# Side-chain replacements in a minibinder against an AbiEi family antitoxin

The target was a type IV toxin-antitoxin system AbiEi family antitoxin domain-containing protein from Verrucomicrobium sp. 3C, or possibly one domain of it: MNAIRVYAKLSSLRWPLFSTRDAAAICGMTIKAASKALSRFAAEGLLTRMVRGFWVVIPDRLSDLSLAEPLIGMPSYVSLLSALSFHGMITQVPQDVYSMTVGRSRKIDTPEGVYAFHHCEPDWFFGFDLPTENPWLKIATPEKALLDVFYLRRFTRRLEFSALPEVDLPKGFSWNRLRSWAKRKGLLAHVDDFERKQAASEGCLGHCL

The starting design was a 76-residue minibinder: MSEEEEFKKEARDSLIKSVLYKAFYKLARLELRGDSEKNARFMRELKRLIEESLKKGMSYDEIWEKAFELAEKFVE

Backbone model:
């Protein structure tokens, strides 16, 4: 298969990320031949090597948020400040893409940006939606994005988790949902404190729950 | 079902959805490439099928088989 047909076939898949092995299997070529072709396409600016052995076709790239899970190779979802920003709950746009994962915590540096992953226990892997048909684009709900911040505060004093910026609650935000999920990991005290702070910023008298 | 068992089921169901959606998205793009409307319709029907099956308490293997049957209809 000539180089033009290889590139056309890979770009037509509209996968967020593919490996050298994926390309070899799809195009019916050896892994060595696929590696050479992909490296040439990257040198020509037709695609990007995100990490060793993994590639993105630039014209067909899905959103930056959808690249997180393929990069880590473990179940994950976008959460924390990235999900809060996605829902319009904070005005800041974080430089890194923040995700929760059942895998080990780590950061992955790529030419397209930094992807930070924070471990969650397997029974905490829930509370996200797929806003599009793309199954790699998983975004924590407003409630779970907040709870994931509280969840991580128990394990780290990193600045991005020690203090939230001012938070605006979106339409459909559910205090009942927040409390129900918080109960699973003993986070109700964090929710009580958050609700008290929200009531104080609104100028309301005596709201404590 | 205990509160703890209910919580574990929700997490397990979320992992199952994550795995199946990705696997069948890749399959659809390989088999239905060039037909974006058919791919989108397949993914919508797949989401409904998986969510309904999990609600009924079906196992991963049972859901996988139903999803594969659905995919075969879209390839034909």
């Amino acid at each position: 298969m000539n180089a033009i047909r290889v590139y056309a076939k890979l770009s037509s898949l509209r996968w967020p990320l593919f490996s050298t092995r994926d390309a070899a299997a799809i195009c019916g070529m050896t892994i060595k031949a696929a590696s050479k072709a992909l490296s040439r396409f990257a040198a020509e600016g037709l695609l990007t090597r995100m990490v060793r052995g993994f590639w993105v076709v630039i014209p067909d790239r899905l959103s930056d948020l959808s690249l997180a899970e393929p990069l880590i190779g473990m179940p994950s979802y976008v959460s924390l400040l990235s999900a809060l920003s996605f829902h319009g709950m904070i005005t800041q746009v974080p430089q890194d893409v923040y995700s929760m994962t059942v895998g080990r915590s780590r950061k992955i540096d790529t030419p397209e940006g930094v992807y930070a992953f924070h471990h969650c226990e397997p029974d905490w892997f829930f509370g996200f939606d797929l806003p599009t048909e793309n199954p790699w684009l998983k975004i924590a709900t407003p409630e779970k994005a907040l709870l994931d911040v509280f969840y991580l505060r128990r394990f780290t004093r990193r600045l991005e988790f020690s203090a939230l910026p001012e938070v605006d609650l979106p339409k459909g935000f559910s205090w009942n949902r927040l409390r129900s999920w918080a109960k699973r990991k003993g986070l109700l005290a964090h929710v009580d404190d958050f609700e008290r702070k929200q009531a104080a910023s609104e100028g309301c008298l005596g709201h404590c729950l | 079902m205990s509160e703890e068992e209910e919580f574990k089921k929700e997490a397990r169901d979320s992992l199952i959805k994550s795995v199946l959606y990705k696997a069948f998205y890749k399959l659809a793009r390989l088999e239905l490439r060039g037909d974006s409307e058919k791919n989108a319709r397949f993914m919508r029907e797949l989401k409904r099928l998986i969510e309904e099956s999990l609600k009924k308490g079906m196992s991963y293997d049972e859901i996988w088989e139903k999803a594969f049957e659905l995919a075969e209809k879209f390839v034909e």

The binder laid its first helix along an extended site. The early turns met target D123, F126 and R184, the middle faced target E69, P75, F125 and K138, and the later turns reached target L13, R14, W15, P135 and W136. The site thus offered aromatic and proline rings interspersed with charged side chains.

All structures were computed, and every outcome was a prediction from a modelled interface, not a measurement. A script chose the replacements and made each mutant from the working design, meaning the best binder up to that point.

## 1. K22->M/R29->N

The double replacement K22->M/R29->N gave a predicted gain, and the mutant became the working design. Binder K22 had formed a salt bridge with target E69 and touched P135 and W136, but it also lay near the like charge of target K138. Methionine kept the packing against E69 without any charge. Binder N29 gave up arginine's salt bridge to target E133, stayed against target W15 and added a hydrogen bond to it. Relief of repulsion or the new bond may have outweighed the lost salt bridges, although the two contributions could not be separated.

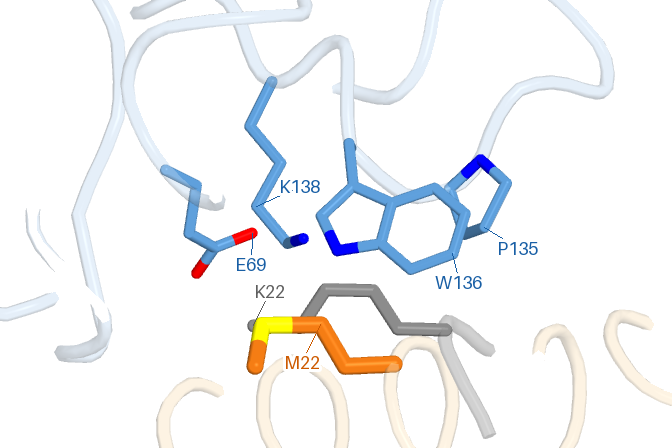
Binder K22->M, with the old side chain in gray, the new one in orange, and target E69, P135, W136 and K138 in blue. Here and below, any dashes link polar atoms that lie close in one sampled model; some don't hold up in repeat predictions, and the text doesn't count them.

## 2. F7->D

F7->D was expected to hurt binding and was not kept. Near the start of the first helix, the phenylalanine had rested against target W124, F126, W181 and R184. Aspartate retained only R184, forming a salt bridge with it, as did binder E10. These charge pairs apparently could not make up for removing a ring from an aromatic patch.

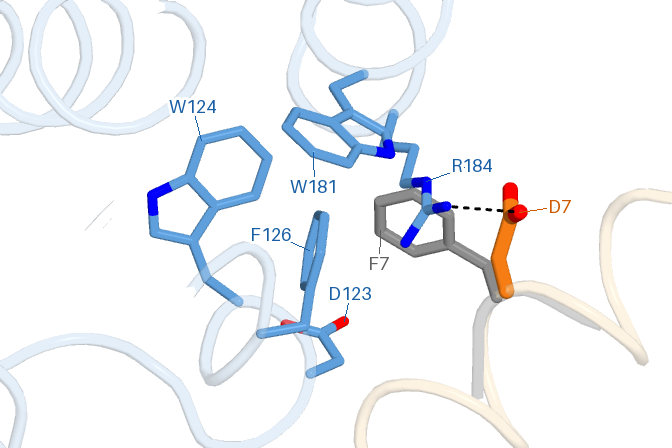
Binder F7->D beside target W124, F126, W181 and R184.

## 3. E3->N/A11->L

A large predicted loss followed E3->N/A11->L, and the mutant was discarded. Binder E3 had only grazed target K183, whereas A11 sat against target D123. The mutant could not be placed reliably, so its contacts were unknown. Leucine may have crowded a spot suited to a methyl group, but it was not tested alone.

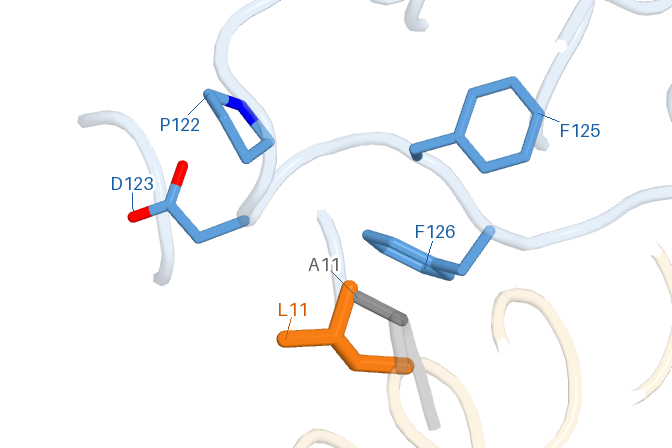
Binder A11->L with target P122, D123, F125 and F126.

## 4. F7->W/L32->F

F7->W/L32->F left predicted binding about the same, and neither replacement was adopted. Binder position 32 made no lasting contact with either side chain. W7 leaned on target R184 but lacked phenylalanine's contacts with target W124, F126 and W181. A large aromatic residue seemed acceptable here, though the contacts did not explain why the lost packing went unpenalized.

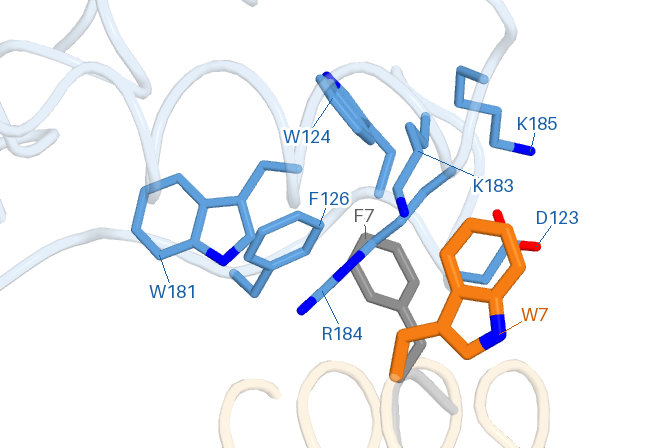
Binder F7->W among target W124, F126, W181 and R184.

## 5. M22->Y

With M22->Y the result was a predicted loss, so methionine stayed. It had lain against target E69, and no dependable binding arrangement emerged for the tyrosine mutant. A broad, rigid ring may have fitted poorly where the flexible chains of lysine and methionine had both been accommodated.

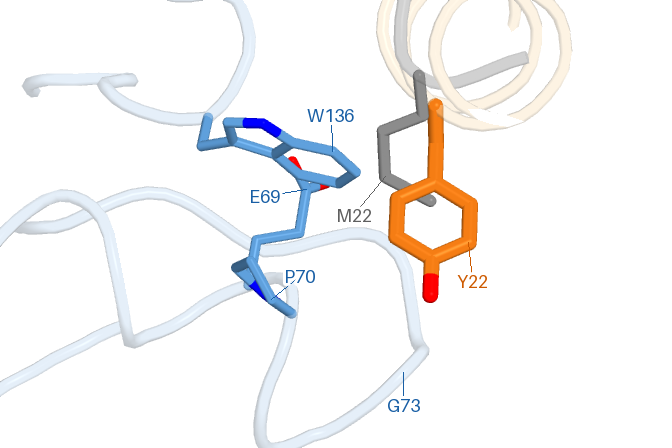
Binder M22->Y near target E69, P70, G73 and W136.

## 6. N29->V

N29->V was expected neither to help nor to hurt, and the working design kept asparagine. Valine lost the hydrogen bond to target W15 but still packed against that residue, and it also reached target I26. In this background, added nonpolar contact may have offset the missing polar one.

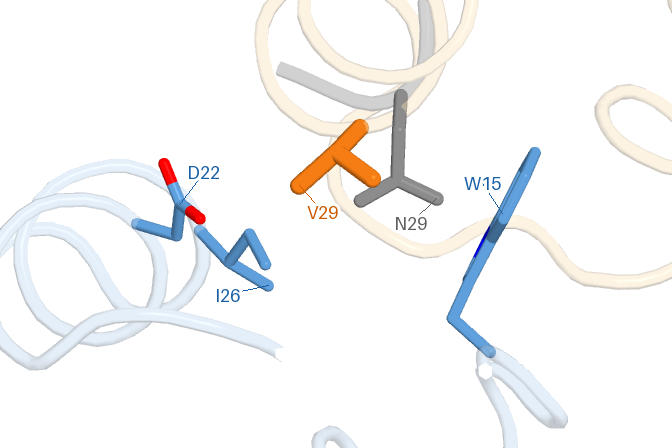
Binder N29->V with target W15, D22 and I26, the old binder superimposed on the new pose.

## 7. E10->I

The E10->I mutant showed no appreciable change in predicted binding and was not carried forward. Glutamate and isoleucine both lay against target F126. This suggested that the contact relied on the hydrocarbon part of the side chain and had little need of the charge.

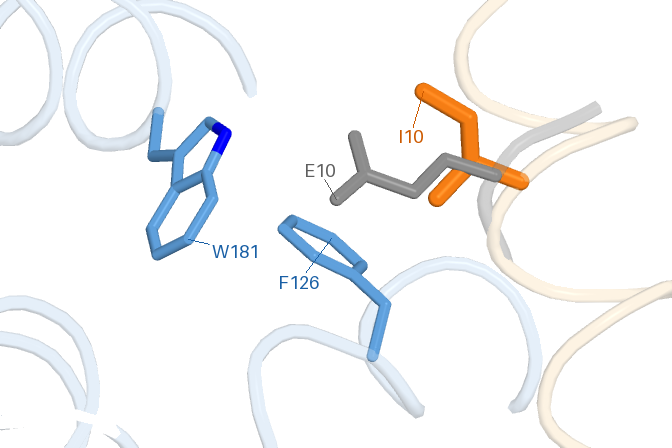
Binder E10->I next to target F126 and W181.

## 8. D13->E/S14->G

Together, D13->E/S14->G were expected to hurt, and both were dropped. Binder position 13 had no stable partner on the target before or after. S14 had nestled against target F125, F126 and F128, whereas glycine merely brushed F125 and F128. Lost packing and glycine's low helix propensity were plausible causes, though an effect of D13->E could not be excluded.

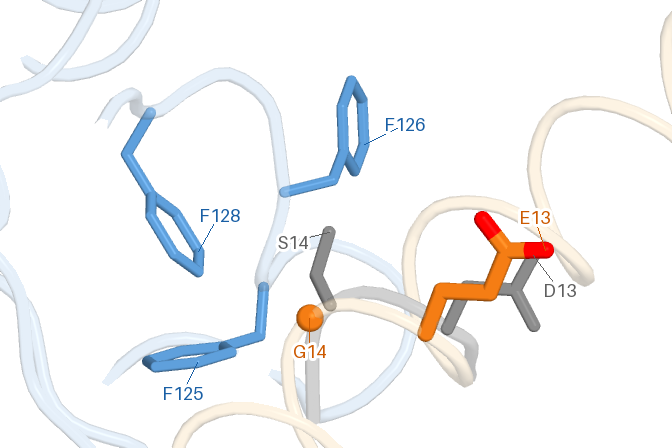
Binder D13->E/S14->G with target F125, F126 and F128.

## 9. F7->V

F7->V produced a predicted loss and was set aside. Valine preserved contact with target F126 and R184 but no longer reached W124 or W181, while binder M22 picked up target P75. Taken with the aspartate and tryptophan mutants, this suggested that position 7 needed size or aromatic character as well as hydrophobicity.

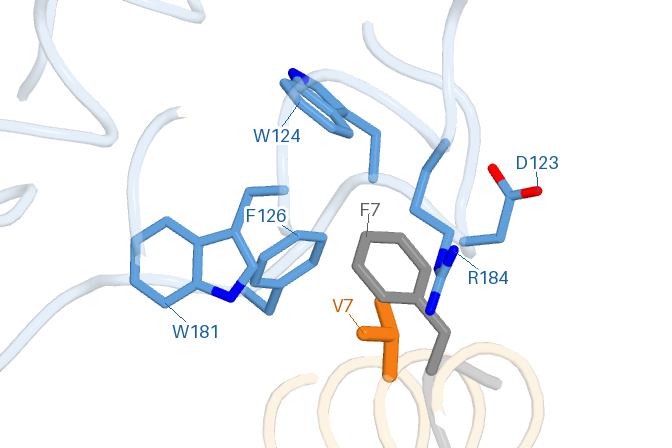
Binder F7->V facing target W124, F126, W181 and R184.

## 10. F7->P/S36->I

The pair F7->P/S36->I was expected to hurt, leaving the working design unchanged. Of phenylalanine's target partners, proline kept only R184, which also formed a salt bridge with binder E10. In the second helix, position 36 touched target R14 as either serine or isoleucine. Proline removed the aromatic ring and may have strained the helix, making it the likelier cause, although it was not isolated.

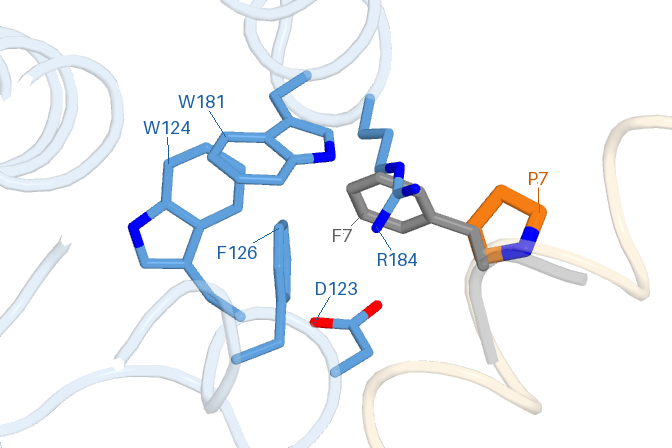
Binder F7->P alongside target W124, F126, W181 and R184.

## 11. L15->W/Y21->I

For L15->W/Y21->I the prediction was a loss, and neither replacement was retained. Binder L15 had occupied a nonpolar patch formed by target P75, V102 and F125, and Y21 had covered target L130 and P135. The mutant's placement was too uncertain to assign contacts. Tryptophan may have been too bulky, isoleucine too short, or both.

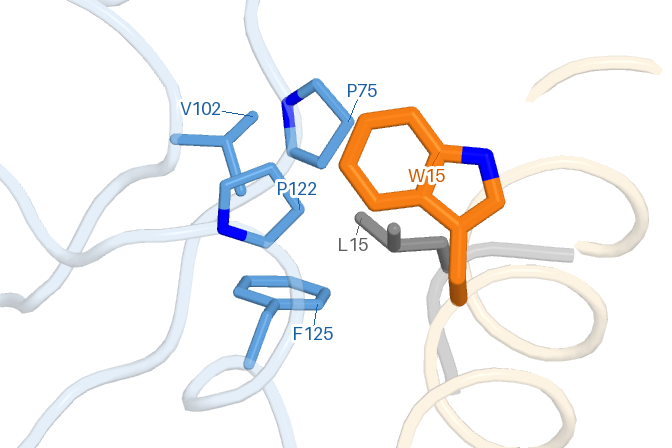
Binder L15->W with target P75, V102, P122 and F125.

## 12. V19->Y

V19->Y was expected to help and entered the working design. Valine had scarcely reached target P75, but tyrosine packed against it, and binder L15 gained contact with target P122. Aromatic rings often pair favorably with proline, so the longer side chain probably improved packing in the middle of the interface.

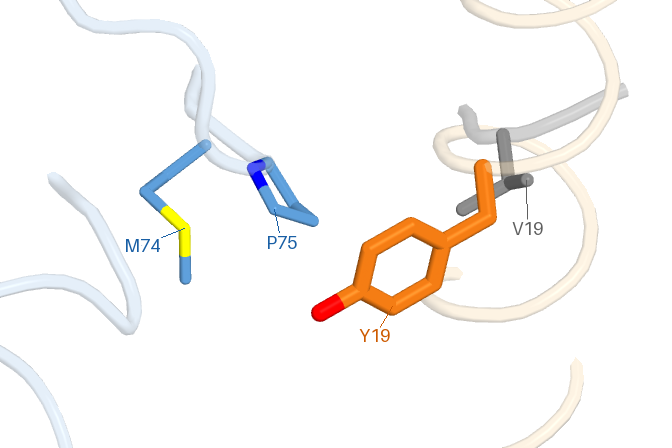
Binder V19->Y beside target M74 and P75.

## 13. R33->G/M43->Y

R33->G/M43->Y brought a large predicted gain, and both replacements were carried forward. In the binder's loop, R33 had held no persistent contact, and glycine only skimmed target L13. In the second helix, M43 had touched target P135, whereas tyrosine lay against target R14.

Elsewhere, binder S18 recovered a hydrogen bond to target K138 that had been lost in the first mutant. Binder M22 reached target W15 and binder Y25 packed against target R14, while binder R44 left target E133. These scattered changes suggested that the binder had settled differently on the site. A more flexible loop, the new ring or both could have been responsible.

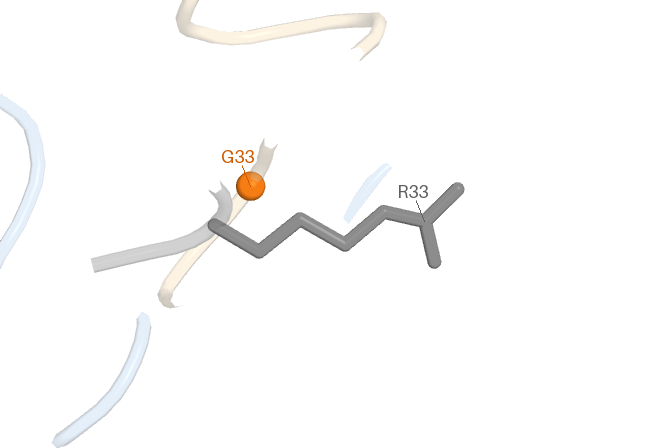
Binder R33->G, with no target residue near enough to be drawn.

## 14. N29->T

N29->T was expected to hurt greatly and was rejected. By this stage, asparagine packed against target L13 and hydrogen-bonded to the backbone of target W15, whereas threonine only rested on W15. The bond from binder S18 to target K138 and the contact of binder M22 with W15 also disappeared, although binder F7 regained target W124.

Similarly shaped valine had been tolerated earlier without a hydrogen bond. Asparagine may therefore have become important only in the arrangement produced by the intervening replacements.

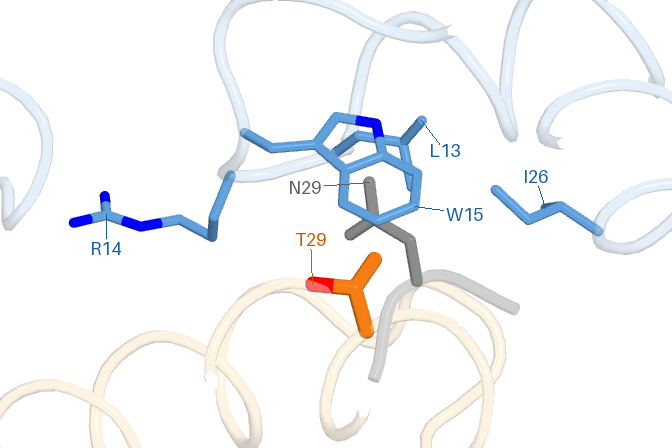
Binder N29->T near target L13, R14, W15 and I26.

## 15. F7->D/S18->L

The F7->D/S18->L mutant suffered a large predicted loss and was not kept. Binder F7 had contacted target W181 and R184, while S18 had touched target P75 and bonded to K138. No trustworthy model of the mutant complex was obtained. F7->D alone had caused a smaller predicted loss, hinting that a bulkier residue unable to make serine's hydrogen bond added to the damage, although the working design had changed in between.

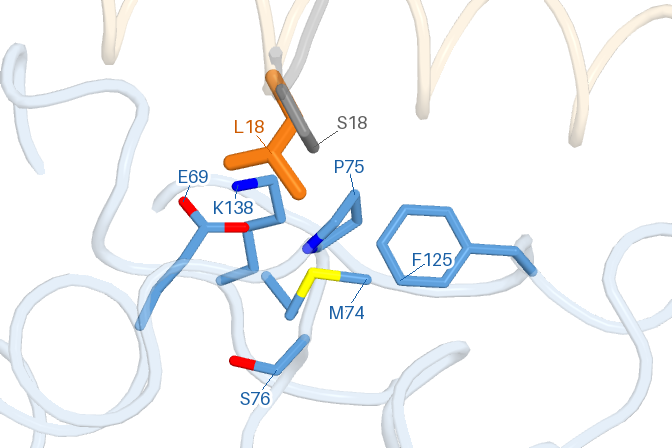
Binder S18->L with target E69, P75, F125 and K138, the mutant superimposed on the earlier design's pose.

## 16. A11->G/G34->R

A11->G/G34->R was expected to hurt severely, so the working design stood. Binder G11 lost alanine's contact with target D123 and only grazed target P122, F125 and F126. In the loop, G34 had lightly touched target K9 and S12, whereas arginine pressed against K9 and brought positive charges together.

Binder S18, M22 and Y25 lost their respective hydrogen bond or packing with target K138, W15 and R14. New contacts, including a salt bridge from binder K26 to target D22, evidently did not compensate. A looser helix, charge repulsion or an altered loop could each have contributed.

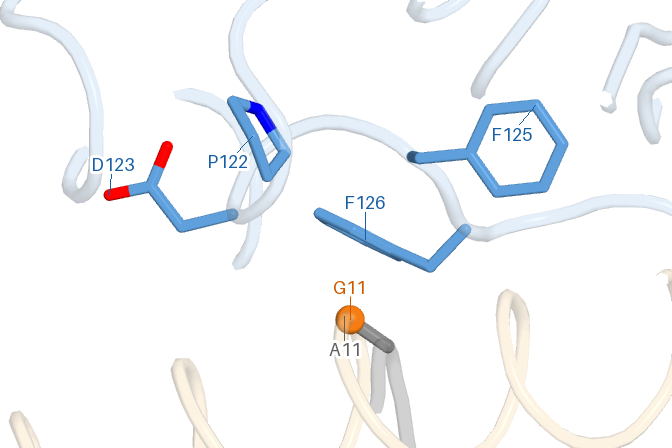
Binder A11->G with target P122, D123, F125 and F126.

## The final design

The best design was mutant 13, which carried V19->Y/K22->M/R29->N/R33->G/M43->Y. It showed a large predicted gain over the start, and its interface was modelled with confidence.

Its sequence was: MSEEEEFKKEARDSLIKSYLYMAFYKLANLELGGDSEKNARFYRELKRLIEESLKKGMSYDEIWEKAFELAEKFVE

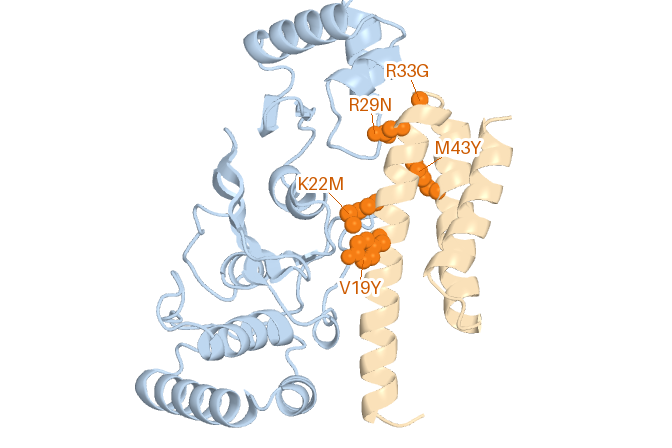
The whole final complex, with the target in pale blue, the binder in pale orange, and side chains that differ from the start as orange spheres.

## What the target wanted from a binder

The predictions favored a long helix presenting aromatic and nonpolar side chains to the target's rings, with small residues between them. Binder position 7 preferred a large aromatic residue near target W181 and R184, while position 10 accepted glutamate or isoleucine. Binder A11 and S14 appeared suited to target D123 and F125, binder L15 to the patch around target P75 and V102, and binder S18 to bonding with target K138, though these positions were varied only in double mutants.

Further along, the predictions favored tyrosine at position 19 against target P75, flexible methionine at 22 beside target E69, and asparagine at 29 bonding to the backbone of target W15. Binder G33 and Y43 were favored as a pair, with the tyrosine on target R14.

The clearest choices to avoid were a small or acidic residue at binder position 7, tyrosine at 22 and, in the final background, threonine at 29. With less certainty, the predictions also disfavored glycine at 11 or 14, added bulk at 11, 15 or 18, and a positive charge in the loop next to target K9.